# Reading an Antibody Interface on a BON Domain-Containing Protein, One Change at a Time

The target is a BON domain-containing protein from Rhodococcus, and the binder is an antibody Fv, a heavy chain paired with a light chain. The site poses a mixed chemical problem. Hydrophobic residues (Val11, Val18, Ile34, Ile61, Tyr62, Val65) lie among acids (Glu21, Asp22, Glu37, Glu60, Asp64) and bases (Arg6, Arg17, Arg24). A binder must cover the greasy surface without stranding the charges. Structures and effects alike are computed here, not measured: they are likely, but remain unverified.

Target sequence: MEFESRLPQYVVAHIRRVFAEDPRTSELGVRVSIRGETVHLSGEVSTQHRKHELESIVAEIYPDVQVHNDIHVVSSAEPQPECEDLT

Starting antibody, heavy and light chains: VH: EVQLVESGAEVKKPGASVKVSCKASGYTFTKYHMHWVRQAPGQRLEWMGWILPQVGLTKYSQKFQDRVTITRDTSASTAYMELSSLRSEDTAIYYCARLVSLGRYSSGGYGSSYLDYWGQGTLVTVSS VL: QSALTQPASVSGSPGQSITISCTGTSSDIGNNNRISWFQQHPGKAPKLMLYDVSKRPSGVSSRFSGSKSGNTASLTISGLQAEDEADYYCSSHGGWGDVVFGGGTKLTVL

The two are predicted to dock like this:
Amino acid sequence: MEFESRLPQYVVAHIRRVFAEDPRTSELGVRVSIRGETVHLSGEVSTQHRKHELESIVAEIYPDVQVHNDIHVVSSAEPQPECEDLT
Amino acid sequence: EVQLVESGAEVKKPGASVKVSCKASGYTFTKYHMHWVRQAPGQRLEWMGWILPQVGLTKYSQKFQDRVTITRDTSASTAYMELSSLRSEDTAIYYCARLVSLGRYSSGGYGSSYLDYWGQGTLVTVSS
Amino acid sequence: QSALTQPASVSGSPGQSITISCTGTSSDIGNNNRISWFQQHPGKAPKLMLYDVSKRPSGVSSRFSGSKSGNTASLTISGLQAEDEADYYCSSHGGWGDVVFGGGTKLTVL
């Protein structure tokens, strides 16, 4: 769609700026991409709450855009690897 | 009670700029997008753009993007629309309007969006 | 750039029902439920009458109803009254918040 090709970099940059500045989120391995009127979120977060917070932030900026939230939650029952004090 | 109170009518010469204000009260100004819409005499409504006051992000209509600047002052709960390089065809009533959006689905959906409250309008007359 | 198409005028007698059409593209209307209708009396700001195709805001008479079929949205006013005489505009909200308006329809109550 012609008008969408003029928007994607601008929209992605704005979403990423808000993600970096919003106290509900921290810089994470979360990727943002645009296709048509859909924002795709991917990457990993530690909780379902955090996954939903990122989607909510997009909704606050662009309430009418579709969000495909493909973020993978690394459950709290999966402890960090033992990169810990063994060194 | 939600109110949007716009600044008074303006008379401008071609080539000048105009800045219309829209003071919001009765709700949390920063949490709702503010749209600007104009209407030339006897003509249709034309969308100009929006601002999300919380973050200051804007989107402009392609028609106006080279001449319009939408800003806000969050401490004054006020949005502004500035239109530059005025021409006679810019003679119109300029409205601010608040966007209400109802939550989106968690994935693959879209929510509800509509302009519920409007300012009373600001007549801008561009004449020699 | 798209605009929504409305008839320039419609008329009806008191007590009758009238319908105003609003036609657009599949992206503006057919696959988009963010369709609103506004009433505008002379010298006044637009007033929201319907949103999401058919939902009424608080305080709007149930005489106003809306529907959509294919790429055409419709506003129906039943029990037509003299005060319904006004201009009526449809609108469609895009995913990035851009708004497309119809050209407006003047309703005359005879």

Residues are numbered sequentially along each chain as shown. The starting antibody is the first parent sequence; a variant replaces it only when predicted to bind better.

1. Scoring heavy G109D together with light W96A suggests much poorer binding to the target, so the parent sequence stands. Heavy Gly109, in CDR-H3, only grazes the target's Gln66. Light Trp96, in CDR-L3, lies against the target's Val11, Ile34, Glu37, Val39, Tyr62 and Val65. The model finds no dependable placement for the variant, so no new contacts can be read. Alanine probably leaves much of that hydrophobic surface uncovered, but the two changes came together and their shares cannot be separated.

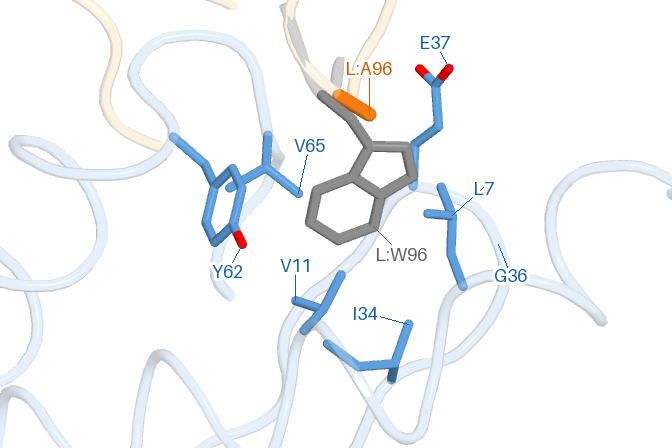
Light W96A, with the old side chain in gray, the new one in orange and the target's residues, including Val11, Ile34, Tyr62 and Val65, in blue. Only one of the repeated predictions is pictured each time, with dashes for its possible hydrogen bonds; the text counts only contacts that most of the models share.

2. Consider heavy S107F. The predicted call is that it greatly reduces binding, and the parent sequence is kept. Ser107 sits in CDR-H3 and makes only slight contact with the target's Glu55, Val67, His68 and Asn69. With phenylalanine, the modelled complex no longer settles into a reliable arrangement. A plausible reason is size: a large aromatic ring may not fit where a small serine only skims the surface.

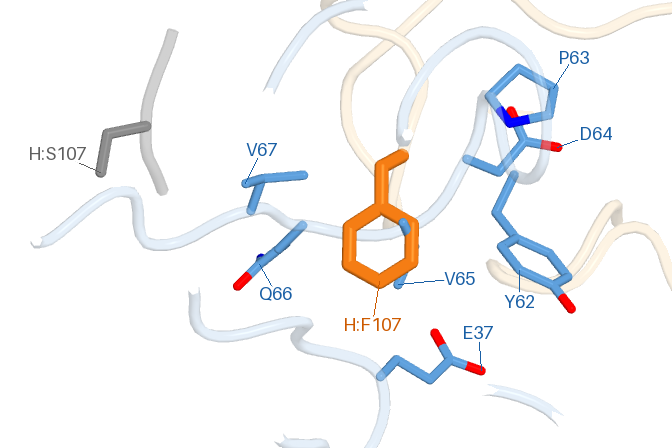
Heavy S107F, laid onto the parent's pose, near the target's Pro63, Asp64, Val65, Gln66 and Val67.

3. The heavy R104F change seems to hurt badly, according to the model, and is not carried forward. In the parent sequence, Arg104 of CDR-H3 uses its side chain to hydrogen-bond to the target's backbone at Pro63 and Val65, and it also packs against Pro63, Asp64 and Val65. The variant has no trustworthy pose to compare. Phenylalanine can offer hydrophobic contact but cannot replace arginine's side-chain hydrogen bonds, which is a likely part of the loss.

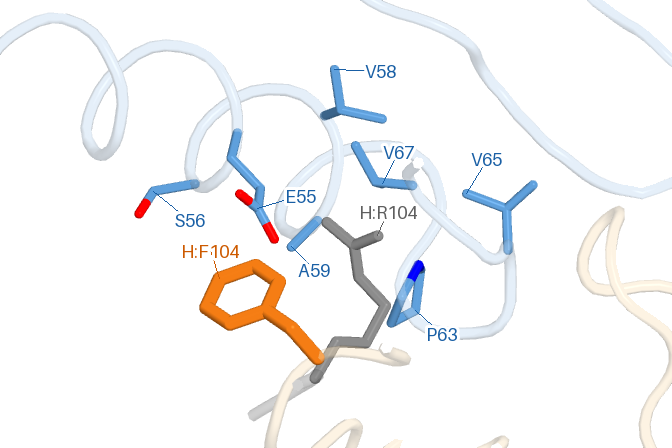
Heavy R104F, laid onto the parent's pose, with the target's Ala59, Pro63, Val65 and Val67 among the residues drawn.

4. Here is what heavy H33N is predicted to do to this binder: it lowers affinity, and the parent sequence remains. His33, in CDR-H1, hydrogen-bonds through its side chain to the backbone of the target's Ile61 and packs on Ile61 and Pro63. No confident placement emerges for the asparagine version. Asparagine is polar too, but it is smaller and lacks the ring, so it probably covers Ile61 and Pro63 less well.

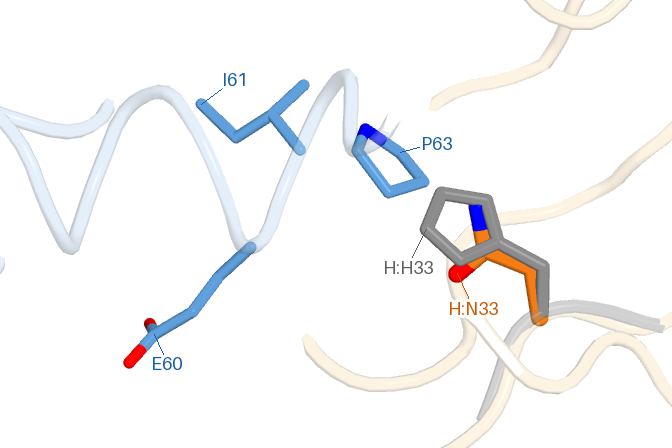
Heavy H33N, laid onto the parent's pose, beside the target's Glu60, Ile61 and Pro63.

5. Scoring heavy L57H suggests better binding to the target, and the variant becomes the parent sequence. Leu57, in CDR-H2, packs on the target's His14 and Ile61. His57 keeps Ile61, adds Val18, Glu21 and Asp22, and hydrogen-bonds to Asp22. The pose shifts as well: heavy Trp50 exchanges Tyr62 for His14 and Ile61, and heavy Val55 reaches Asp22. The gain may come from histidine's polarity, since leucine's side chain cannot hydrogen-bond to an acid.

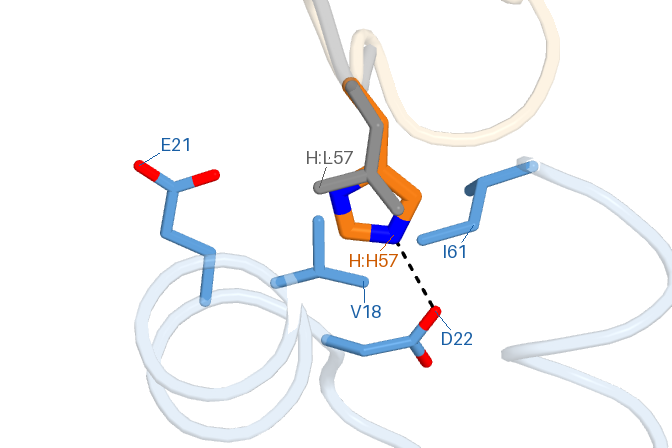
Heavy L57H, with the old binder laid onto the new pose, near the target's Val18, Glu21, Asp22 and Ile61.

6. Next come heavy L52H and heavy H57W, made together. The predicted call is a large reduction in binding, so the parent sequence keeps Leu52 and His57. Both belong to CDR-H2. Leu52 packs on the target's Glu60, while His57 makes the contacts just described, including the hydrogen bond to Asp22. The model offers no firm pose for the pair. Tryptophan is much bulkier than histidine and may crowd this spot, though the fault could equally lie with position 52.

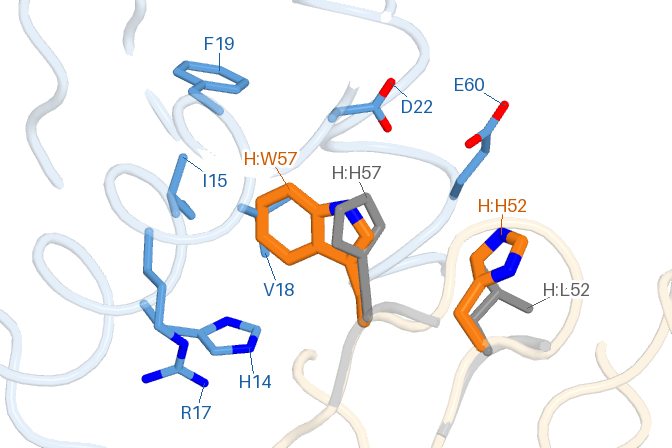
Heavy H57W and heavy L52H, laid onto the parent's pose, with the target's His14, Val18, Asp22 and Glu60 among the residues drawn.

7. The light D28Q change seems to hurt, with a large predicted loss, and is set aside. Asp28, in CDR-L1, forms a salt bridge with the target's Arg6. Gln28 has no lasting contact with the target. The pose also moves: heavy Trp50 returns to Tyr62, leaving His14 and Ile61, and heavy Val55 loses Asp22, while heavy His57 gains His14 and heavy Arg104 gains Ala59. The simplest inference is that neutral glutamine cannot replace the charge that pairs with Arg6.

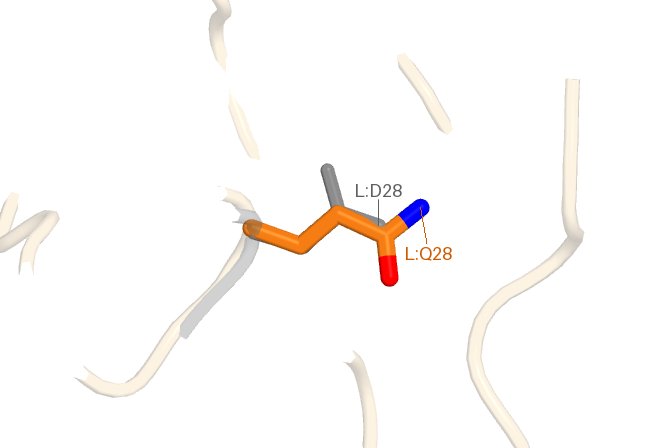
Light D28Q, with the old binder laid onto the new pose and no target residue close enough to be drawn.

8. Here is what light D98A does to this binder, as predicted: it lowers affinity by a wide margin, and Asp98 stays. This CDR-L3 residue also packs on the target's Arg6 and forms a salt bridge with it. With alanine, the model cannot place the complex confidently. Alanine has neither charge nor polar side-chain groups, so the loss of the ionic contact is a reasonable explanation.

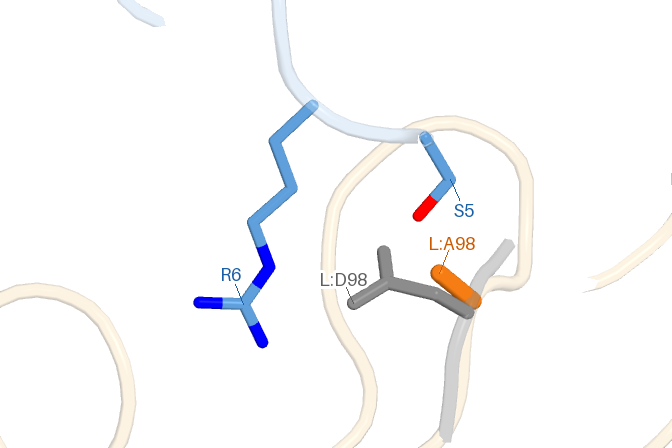
Light D98A, laid onto the parent's pose, beside the target's Ser5 and Arg6.

9. Scoring heavy K59R suggests essentially unchanged binding to the target, so the parent sequence is retained. Lys59, in CDR-H2, hydrogen-bonds through its side chain to the backbone of the target's Ser5, hydrogen-bonds to Tyr62, and packs on Ser5, Tyr10, His14 and Tyr62. Arg59 instead packs on Arg6, a residue of like charge. In the shifted pose, heavy Trp50 swaps His14 for Tyr62, heavy His57 hydrogen-bonds to and packs on His14, and heavy His33 and Leu52 lose their packing on Ile61 and Glu60. These contacts do not explain why the prediction comes out level.

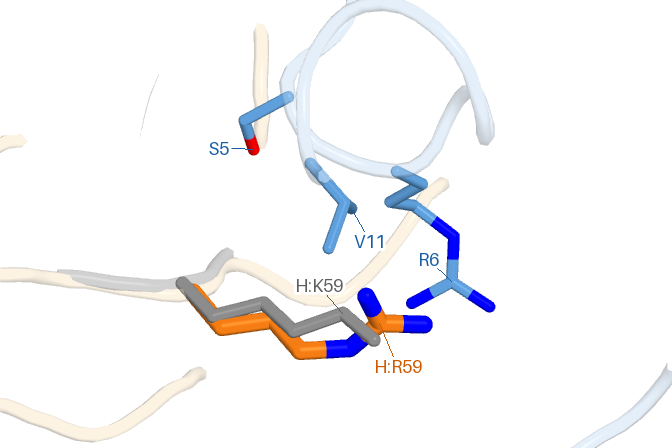
Heavy K59R, with the old binder laid onto the new pose, near the target's Ser5, Arg6 and Val11.

10. Take heavy T58Q with heavy G103L. The predicted call is strongly reduced binding, and neither change is kept. Thr58, in CDR-H2, hydrogen-bonds to the target's His14 through its own backbone, not its side chain. Gly103, in CDR-H3, has only a light touch on Pro63. The paired variant yields no dependable pose. Both new side chains are larger, so crowding is possible, but the contacts cannot show which one matters.

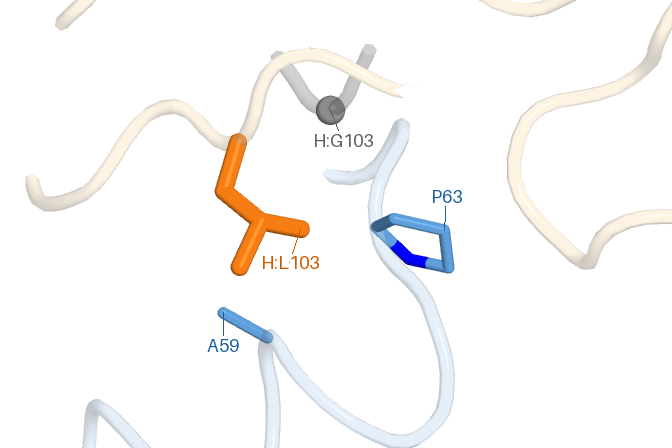
Heavy G103L beside the target's Ala59 and Pro63.

11. The light G95T change seems to help, by the model's estimate, and becomes part of the parent sequence. Gly95, in CDR-L3, makes only marginal contact with the target's Glu37, Tyr62, Asp64 and Val65. Thr95 hydrogen-bonds to Glu37 and packs on Glu37 and Val65. In exchange, light Arg34 gives up a salt bridge with Glu37. Threonine probably helps by supplying a small, polar side chain where glycine has none.

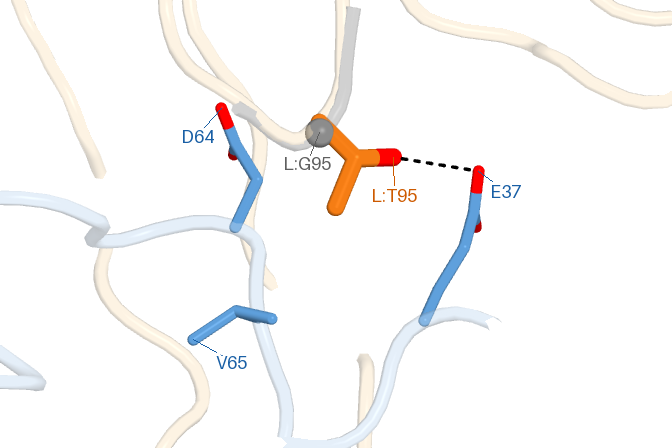
Light G95T beside the target's Glu37, Asp64 and Val65.

12. Here is what heavy G103S does to this binder, as predicted: it keeps affinity about the same, so Gly103 remains. Ser103 meets the target's Ala59 and Pro63 only lightly. Elsewhere, heavy Arg104 gains packing on Gln66, and heavy Tyr105 gains a hydrogen bond to Glu55 and packing on Val67. Why these additions bring no predicted gain is not evident from the contacts.

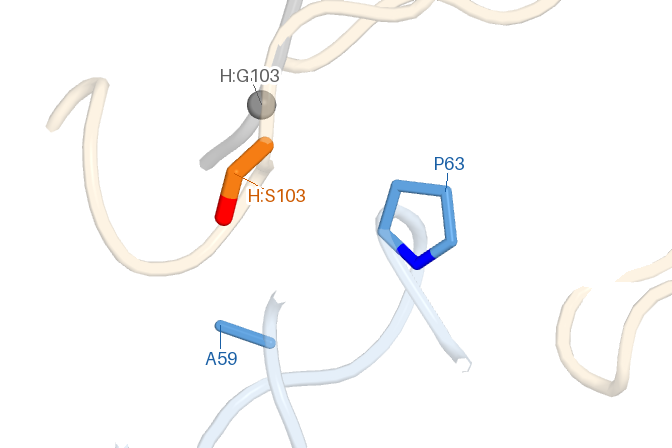
Heavy G103S beside the target's Ala59 and Pro63.

13. Scoring heavy V55Y combined with heavy G103S suggests poorer binding to the target, and the parent sequence is unchanged. Val55, in CDR-H2, packs on the target's Asp22 and Pro23. Tyr55 packs on Val18 and Ile61 and hydrogen-bonds to Arg24 and Glu60, while Ser103 again touches only lightly. The pose shifts: heavy Trp50 trades His14 and Ile61 for Tyr62, and heavy His57 gains His14 but loses its hydrogen bond to Asp22. That lost bond may contribute. Since G103S alone is predicted neutral, suspicion falls on Tyr55 or on the combination.

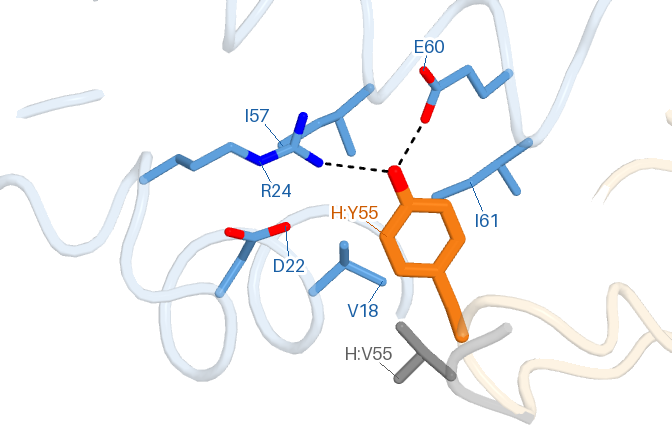
Heavy V55Y, with the old binder laid onto the new pose, near the target's Val18, Asp22, Arg24, Glu60 and Ile61.

14. Now look at light G94R and light V100S, both in CDR-L3. The predicted call is a large drop in binding, and the parent sequence stays. Gly94 lightly touches the target's Asp64, and Val100 packs on Phe3; neither replacement holds a steady contact. Heavy His33 also loses its hydrogen bond to the Ile61 backbone and its packing on Pro63, and heavy Lys59 loses its bond to the Ser5 backbone. Polar serine is a poorer match than valine for Phe3, but the arginine may share the blame.

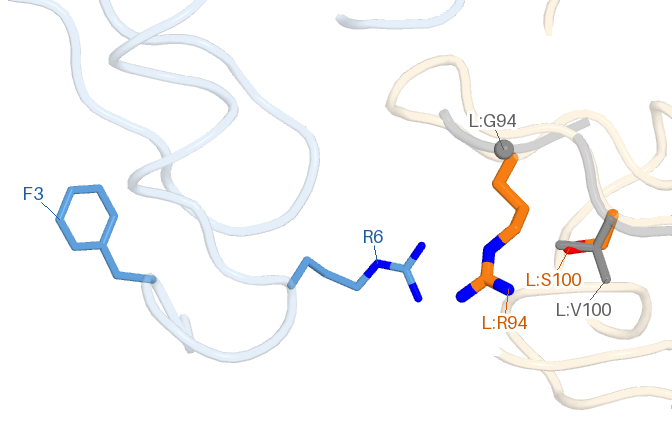
Light G94R and light V100S, with the target's Phe3 and Arg6 drawn.

15. The heavy V55Y and light W96F changes, made together, seem to help, again as a prediction, and both enter the parent sequence. Tyr55 now packs on the target's Asp22, Pro23 and Arg24, one residue more than Val55 reaches. Phe96 keeps Val11, Tyr62 and Val65 but gives up Trp96's contacts with Arg6, Ile34, Glu37 and Val39. Heavy Arg104 gains Gln66, while light Asp98 and Val100 lose Phe3. Phenylalanine preserves aromatic, hydrophobic character at position 96, but the gain cannot be assigned to either change alone.

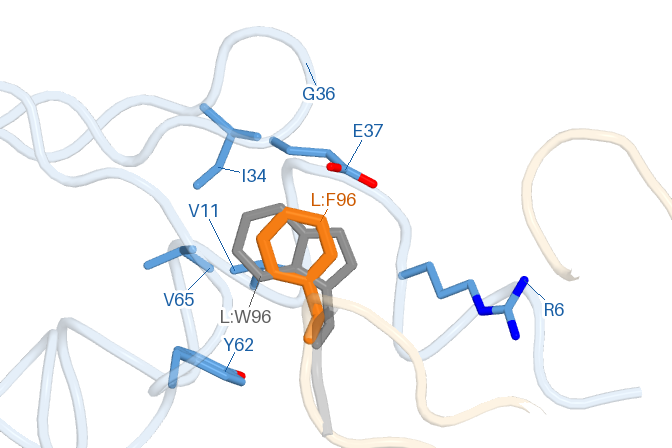
Light W96F, with the target's Val11, Ile34, Glu37, Tyr62 and Val65 among the residues drawn.

This last variant is the overall best. It carries heavy V55Y and L57H with light G95T and W96F, and is predicted to bind far better than the starting antibody.

Final antibody, heavy and light chains: VH: EVQLVESGAEVKKPGASVKVSCKASGYTFTKYHMHWVRQAPGQRLEWMGWILPQYGHTKYSQKFQDRVTITRDTSASTAYMELSSLRSEDTAIYYCARLVSLGRYSSGGYGSSYLDYWGQGTLVTVSS VL: QSALTQPASVSGSPGQSITISCTGTSSDIGNNNRISWFQQHPGKAPKLMLYDVSKRPSGVSSRFSGSKSGNTASLTISGLQAEDEADYYCSSHGTFGDVVFGGGTKLTVL

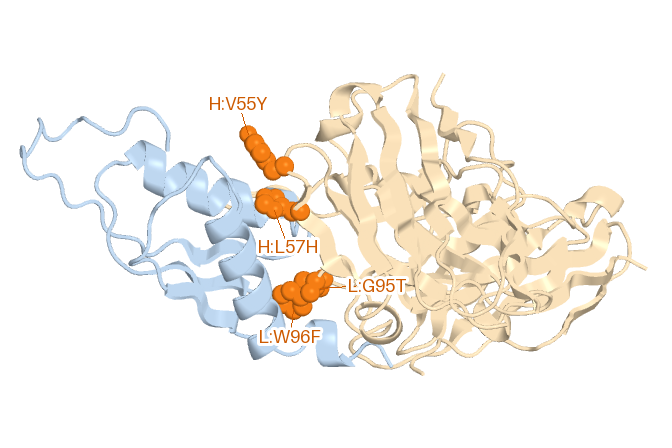
The whole final complex, with the target in pale blue, the binder in pale orange and the side chains that differ from the start as orange spheres.

What does this target want from a binder? The predictions favor acids at light positions 28 and 98, where each pairs with the target's Arg6; losing either charge is costly. At light 96 they favor a large aromatic residue over Val11, Tyr62 and Val65, with the caution that both replacements there were tested alongside other changes. At light 95, a small polar threonine facing Glu37 is preferred to glycine.

On the heavy chain, the predictions favor histidine at 57, near Asp22 and Ile61, histidine at 33, against Ile61 and Pro63, and arginine at 104, along the Pro63 to Val65 stretch. Position 59 tolerates either lysine or arginine. Tyrosine at 55 depends on its context: it appears in one weaker pair and one stronger pair, and seems to suit the pose in which His57 keeps its bond to Asp22.

The predictions advise against phenylalanine at heavy 107. They also give reason for caution, though only from paired changes, about leucine at heavy 103, where serine is neutral, and about replacing light Val100 beside Phe3.